Reading a nanobody interface, mutant by mutant

The surface this nanobody covers is mostly β-strand, bordered by loops and the end of a helix, and it mixes hydrophobic side chains with charged ones. It belongs to a nuclear transport factor 2 family protein from Enterobacteriaceae.

Target sequence: MEGALAGVVERYLTMWAGGNSGVVPGLYHPAATLYAPGHCICTGEQDIGAQLSGYRASFADSETQLHHLIVRKDPHEPIRLSLRWSLLTWHDGYGKFGAPTRKPISITGISQLELRDGLIFREYLGIDELAIWSQIVN

Starting nanobody: QVQLVESGGGLVQAGGSLRLSCAASGITLRYLILAWYRQDPGKQRALVARIQLNIPPIYDDSVKGRFTISRDNAKNTVHLQMNSLKPEDTAVYYCNALSREEFRFYWGQGTQVTVSS

Predicted starting complex, target first:
């Protein structure tokens, strides 16, 4: 059980680090919902994959660091995870943030995940896109 | 604490060569991703070359075939060999590194390269 939760966290952070094309198989529940910046609501694995690919396509493969993890287990409710993480990367690709500038980019993310059947069923994603744009244009 | 110290800049005639060095301290260089950027007056820093483990280096198109980035893990240094220099290569050159232990980017203070015609 604890190993299964560590597996989800590791795969989630690996998705942000790069090296995957498209949606990470077996990470999201088929009926999952992602709440992304800009009031974007994505439902289902295909929609979520397309949204996350926009971020991932913008940035070079690198590494994430997990700064803090809170796990809430309640027998009556879904398992909930809160993660504070960072990604240090480069603006190497065409994606959500325009033509590549090759600039070094620091990203901090806050993610709240609710699990169902060991898969992410709901995600609230916090990324400061203005801070990313500021690093690109300044 | 990670520090980057640049050396090797100076004045050179067109067609000449310079070798820039950047010594990294406070961290093992082995897994660092290192880069050289240049800055022209009034402009943002632009990538010249970047080196990381187990993949080919990346070069700006304007320097391909003339410049070579390399790493010396024993000395914790990265180098930029600059051959066939042109007046257009005149700029301040900055060393840049990703420190995974500190989880931040570091910059050197820059070294002036001046190429006279």
């Amino acid at each position: 059980m604890e190993g299964a939760l560590a597996g989800v966290v590791e795969r989630y952070l690996t998705m942000w680090a790069g090296g995957n094309s498209g949606v990470v198989p077996g990470l999201y529940h088929p009926a999952a919902t992602l709440y992304a910046p800009g009031h974007c609501i994505c439902t289902g694995e295909q929609d979520i994959g397309a949204q996350l690919s926009g971020y991932r396509a913008s940035f070079a493969d690198s590494e994430t660091q997990l700064h803090h993890l809170i796990v809430r287990k309640d027998p009556h409710e879904p398992i909930r995870l809160s993660l504070r993480w960072s990604l240090l990367t480069w603006h190497d690709g065409y994606g959500k943030f325009g033509a590549p500038t090759r600039k070094p980019i620091s990203i901090t993310g806050i993610s709240q995940l609710e699990l169902r059947d060991g898969l992410i069923f709901r995600e609230y994603l916090g990324i400061d896109e203005l801070a990313i744009w500021s690093q690109i244009v300044n | 604490q990670v520090q980057l110290v640049e050396s090797g800049g100076g004045l050179v005639q067109a067609g000449g060569s310079l070798r820039l060095s950047c010594a990294a301290s406070g961290i093992t260089l082995r897994y660092l991703i290192l880069a050289w950027y240049r800055q022209d007056p009034g402009k943002q820093r632009a990538l010249v070359a970047r080196i990381q483990l187990n993949i080919p280096p990346i070069y700006d198109d304007s320097v391909k075939g003339r410049f070579t980035i390399s790493r010396d893990n024993a000395k914790n240094t990265v180098h930029l060999q600059m051959n066939s220099l042109k007046p257009e290569d005149t700029a301040v050159y900055y060393c840049n590194a990703l420190s995974r232990e500190e989880f931040r980017f570091y910059w050197g203070q820059g070294t002036q390269v001046t190429v006279s015609s």

Residues are numbered sequentially along each chain, not by an antibody scheme. Every structure and binding effect here comes from computation, and none is measured in a laboratory. Each mutant is made from, and compared with, the best design so far, called the incumbent.

1. Problem: Would you expect R50G to help this binder engage the target? Solution: No, it is predicted to hinder engagement severely. In the binder's CDR2, R50 lies against target W90 and forms a salt bridge with target D92, despite the like charge of target R102 nearby. Glycine has no side chain to do either job, which probably explains why the mutant cannot be placed reliably on the target.

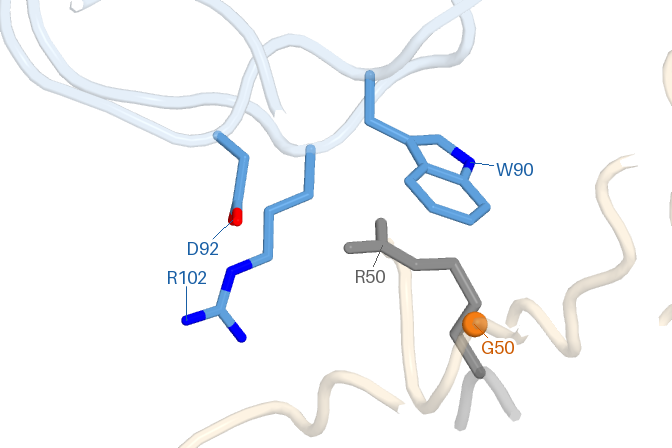
Binder mutation R50G beside target W90, D92 and R102, with the old side chain in gray, the new residue in orange and the target's residues in blue. Each close-up shows one of several predicted models, with close polar atoms joined by dashes; the text counts only contacts that most of the models share.

2. Problem: Does I33F+F103I give better affinity than the incumbent has? Solution: No, predicted affinity is much poorer. The binder's I33, in CDR1, touches target W90, while its F103, in CDR3, spreads across target T64, Q65, S86, L87 and L88. No dependable binding geometry emerges for the mutant. Crowding at 33 or losing the ring at 103 could be responsible, and this pair cannot separate them.

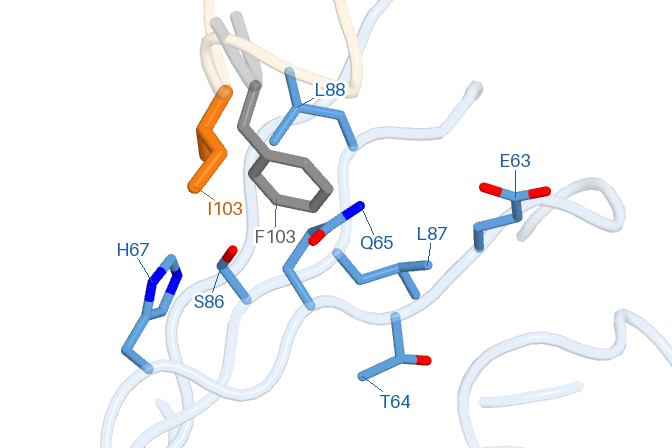
Binder mutation F103I among target E63, T64, Q65, H67, S86, L87 and L88.

3. Problem: Is I33L+R50S likely to be harmful to binding? Solution: Yes, the prediction is for serious harm, with no trustworthy complex. Leucine reshapes the binder's hydrophobic contact with target W90, and serine is too short and uncharged to replace the salt bridge to target D92. R50G makes the missing arginine a plausible cause, though I33L may contribute.

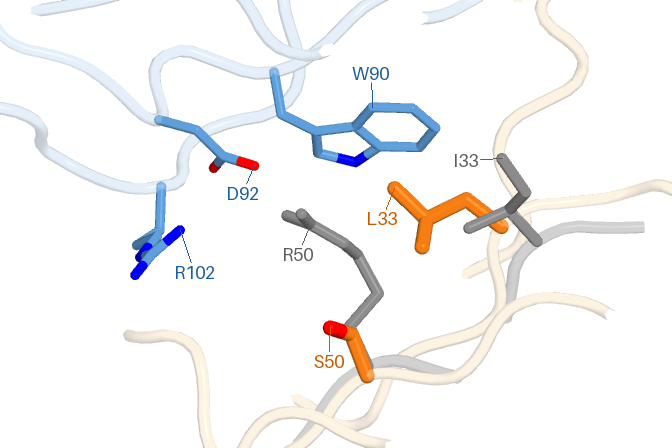
Binder mutations R50S and I33L, overlaid on the incumbent's pose near target W90, D92 and R102.

4. Problem: With Q52R, does the binder become less sticky toward the target? Solution: No, it is predicted to become stickier. The binder's Q52, in CDR2, makes no lasting contact, whereas arginine forms salt bridges with target D61 and E63. A long, positive side chain appears well suited to this acidic patch. Q52R is carried forward in the new incumbent.

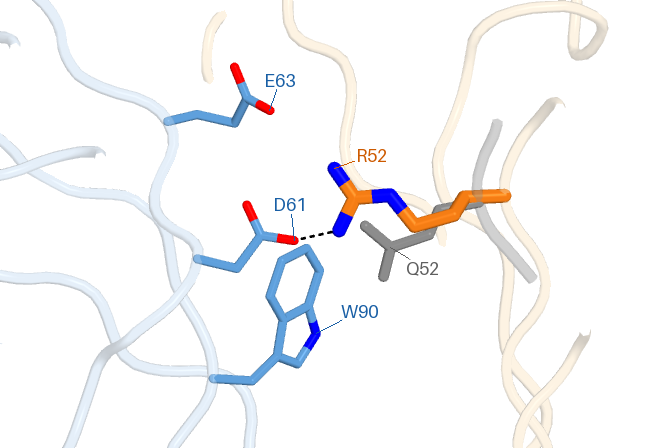
Binder mutation Q52R with target D61, E63 and W90.

5. Problem: Would you keep R50F+F103V or drop it? Solution: Drop it; predicted binding suffers greatly, and the binder's placement becomes uncertain. Phenylalanine at binder position 50 might lie against target W90 but cannot pair with D92. Valine is much smaller than the binder's F103, whose footprint in this incumbent also includes target E63 and H67. Either loss could matter.

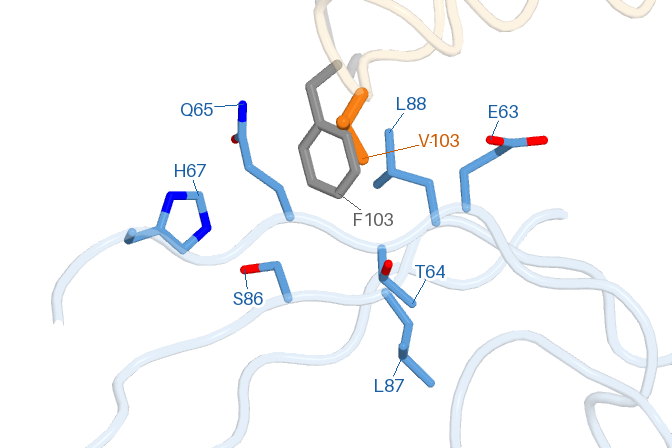
Binder mutation F103V, overlaid on the incumbent's pose near target E63, T64, Q65, H67 and S86 to L88.

6. Problem: Could R52L give the binder a tighter hold on the target? Solution: No, the modelled hold is looser. Leucine gives up the salt bridges to target D61 and E63 and finds no stable contact of its own. The binder's R50 gains a hydrogen bond to the backbone of target R102, but this apparently does not compensate. The result supports charge, more than bulk, as the benefit of R52.

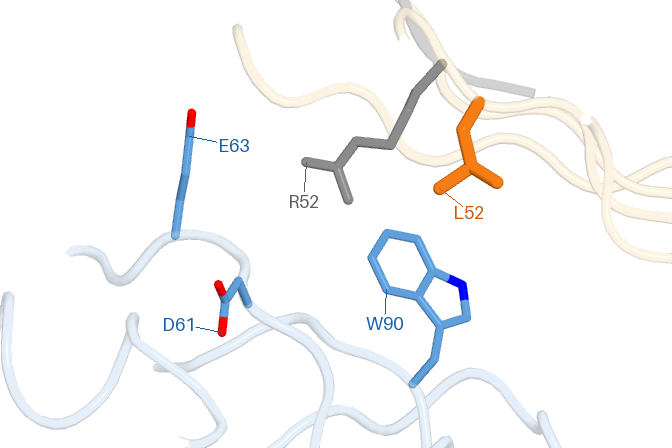
Binder mutation R52L with target D61, E63 and W90.

7. Problem: Would you expect F103I alone to help the binder engage the target? Solution: No, it should hinder engagement badly, as the prediction no longer settles on a credible complex. Isoleucine keeps binder position 103 hydrophobic, so that property is evidently not enough. The broad, flat ring probably spans the target strands around Q65 and L87 in a way a branched chain cannot.

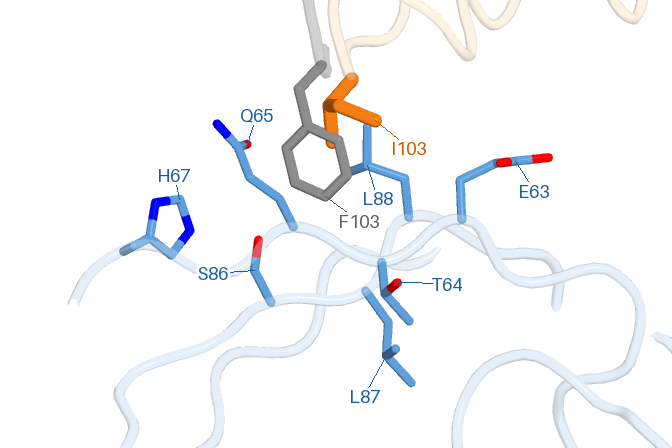
Binder mutation F103I with target E63, T64, Q65, H67, S86, L87 and L88.

8. Problem: Does R52Y+F105Q improve on the incumbent's affinity? Solution: No, computed affinity is far poorer, and the docking is unreliable. Tyrosine removes the binder's charge facing target D61 and E63. Glutamine puts a polar group where the binder's F105, in CDR3, rests on hydrophobic target L88, W90 and P104. The drop exceeds that of R52L, which casts suspicion on F105Q without isolating it.

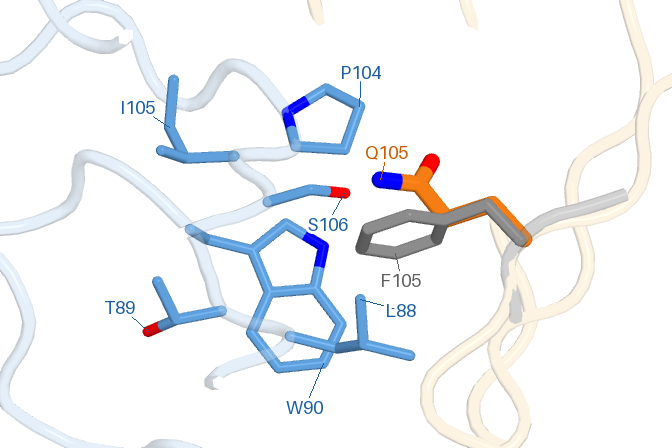
Binder mutation F105Q, overlaid on the incumbent's pose near target L88 to W90 and P104 to S106.

9. Problem: Is R50K+R52Y likely to harm binding? Solution: Yes, severe harm is predicted, and no convincing arrangement is found. Lysine keeps the charge at binder position 50 but lacks arginine's flat guanidinium group, which may suit target W90 and D92 together. Because tyrosine also forfeits the salt bridges to target D61 and E63, lysine cannot be judged separately.

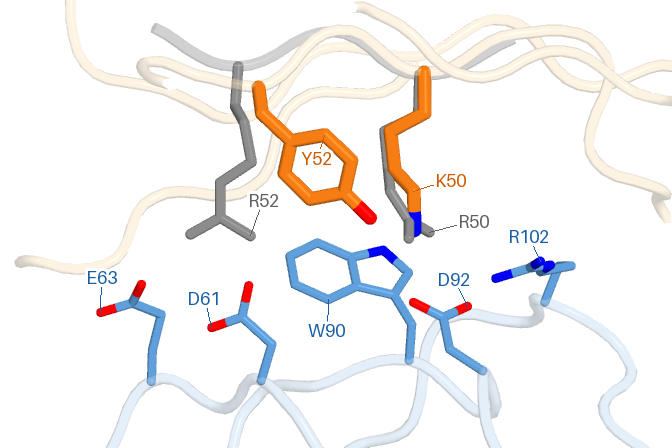
Binder mutations R50K and R52Y, overlaid on the incumbent's pose near target D61, E63, W90, D92 and R102.

10. Problem: With R50H+F105Y, does the binder become less sticky? Solution: Yes, far less sticky in the prediction, which leaves its position in doubt. Histidine at binder position 50 is shorter than arginine and mostly neutral, making it a poor partner for target D92. Tyrosine keeps the ring at 105 but adds a hydroxyl near target L88, W90 and P104. Whether that hydroxyl alone is tolerated remains open.

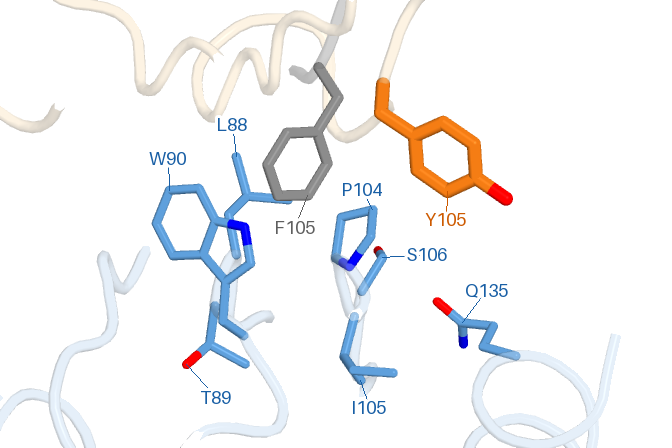
Binder mutation F105Y with target L88 to W90, P104 to S106 and Q135.

11. Problem: Would you keep F105R or drop it? Solution: Drop it; computed binding falls sharply, with no well-defined complex. This single mutation replaces the binder's ring against target L88, W90 and P104 with a flexible, charged chain. Losing that packing, and asking a charge to shed water on a hydrophobic patch, are the likely costs.

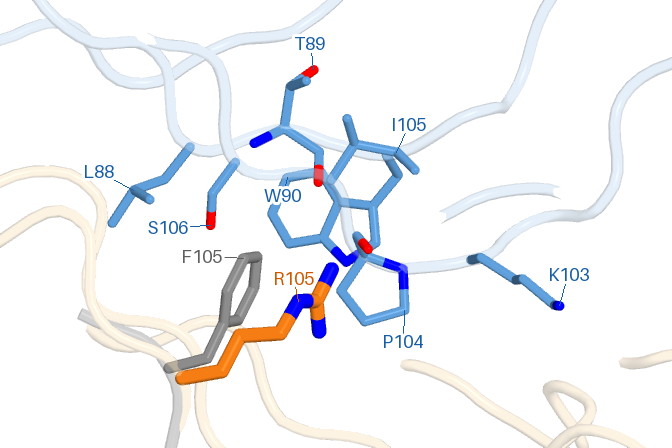
Binder mutation F105R, overlaid on the incumbent's pose near target L88 to W90 and K103 to S106.

12. Problem: Could L98M+R100K tighten the binder's hold? Solution: Yes, a tighter hold is predicted. In the binder's CDR3, M98 retains leucine's contacts with target L88 and W90 and also reaches E63, while K100 preserves arginine's packing and salt bridge with E63. Elsewhere, binder R50 gains a hydrogen bond to the backbone of target R102, and binder R52 loses its bridge to E63. Methionine's flexible reach may help, but neither mutation can be credited alone. Both join the incumbent.

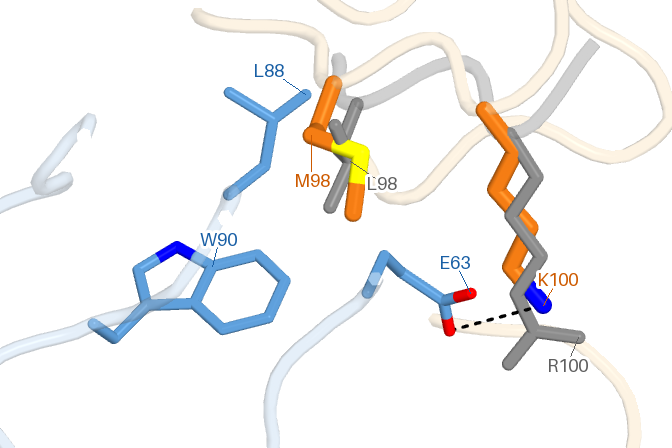
Binder mutations L98M and R100K with target E63, L88 and W90.

13. Problem: Would you expect L32S+I33V+I55K to help engagement? Solution: Yes, the prediction says it should. In the binder's CDR1, position 32 has no persistent target contact before or after, and the smaller V33 still touches target W90. In CDR2, K55 forms a salt bridge with target D61 where isoleucine had no regular partner. That added charge pairing is a plausible explanation, though it is not tested alone. All three mutations are carried forward.

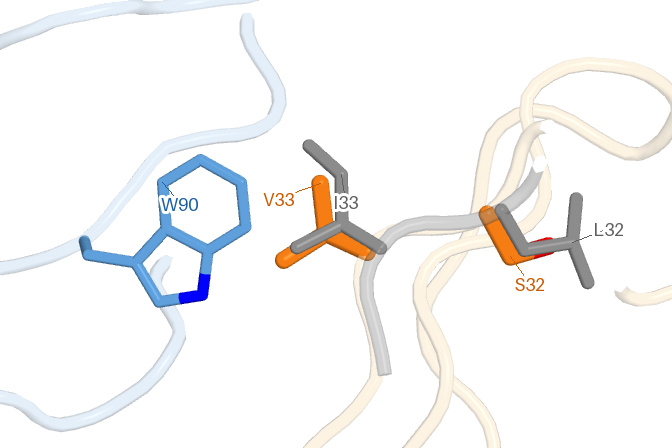
Binder mutations I33V and L32S with target W90.

14. Problem: Does F103I+F105D give better affinity than the incumbent has? Solution: No, predicted affinity is much poorer. Binder I103 leaves the phenylalanine's site, instead touching target H67 and making a backbone hydrogen bond to target S106. Binder D105 only grazes target P104, where the ring covered L88, W90, P104 and I105. Binder M98 and K100 lose their packing on target E63 and meet P104 and L88 respectively, and binder Q44 loses its hydrogen bond to the backbone of target V137. Without both rings, CDR3 seems to slip out of place.

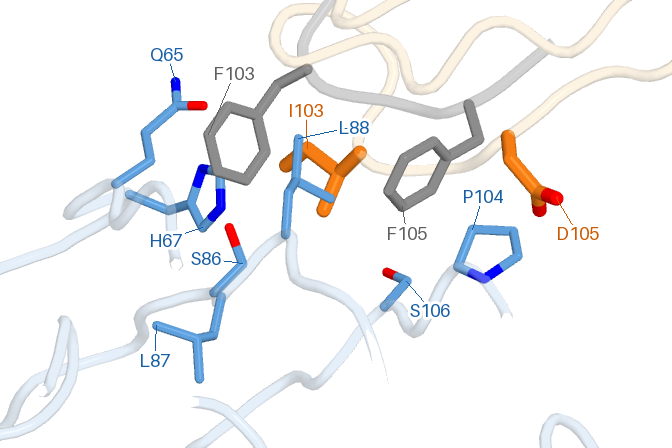
Binder mutations F103I and F105D with target Q65, H67, S86 to L88, P104 and S106.

15. Problem: Is L29V+P57I+R104E likely to be harmful to binding? Solution: No, it is predicted to be roughly neutral. Binder positions 29, in CDR1, and 57, in CDR2, make no sustained target contact in either form. Position 104, in CDR3, merely brushes target L88 as arginine or glutamate, which may be why reversing its charge matters so little. Binder R52 regains its salt bridge with target E63 without a clear benefit, and the incumbent stays.

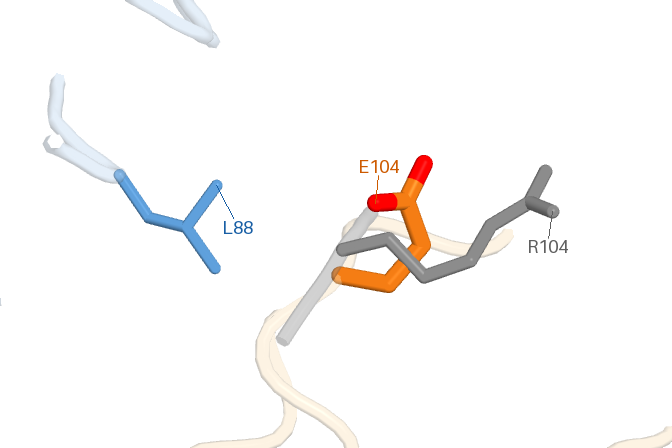
Binder mutation R104E beside target L88.

The best design overall is mutant 13, which carries L32S+I33V+Q52R+I55K+L98M+R100K. It is predicted to bind far better than the starting nanobody, and its interface is modelled with confidence.

Final sequence: QVQLVESGGGLVQAGGSLRLSCAASGITLRYSVLAWYRQDPGKQRALVARIRLNKPPIYDDSVKGRFTISRDNAKNTVHLQMNSLKPEDTAVYYCNAMSKEEFRFYWGQGTQVTVSS

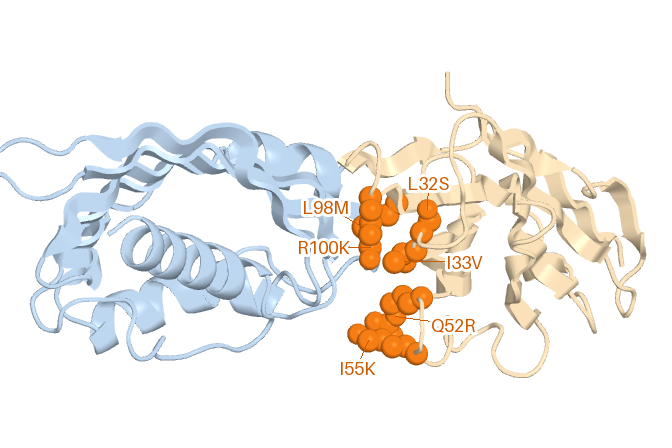
The whole final complex, with the target in pale blue, the binder in pale orange and the side chains that differ from the start as orange spheres.

The predictions favor a hydrophobic center with well-placed charges around it. At the center, they favor phenylalanine at binder position 103, across the target strands bearing E63 to Q65 and S86 to L88, and at 105, against target L88, W90, P104 and I105. Nonpolar V33 and M98 add to the cover over target W90. Arginine is preferred at binder position 50, where it meets target W90, D92 and the backbone of R102. Along the acidic edge, the favored designs offer positive side chains, with R52 and K55 facing target D61 and K100 facing E63.

The binder's framework completes the modelled interface, although no mutant tests it. Y37, L47, D60 and W107 engage target R102 or P104, and Q44 reaches target K103, V137 and N138.

The predictions argue against replacing R50, swapping the ring at 103 for a branched chain, putting charge at 105, or removing the positive charge at 52. Binder positions 29, 32, 57 and 104, which have little or no contact with the target, appear to leave more room for change.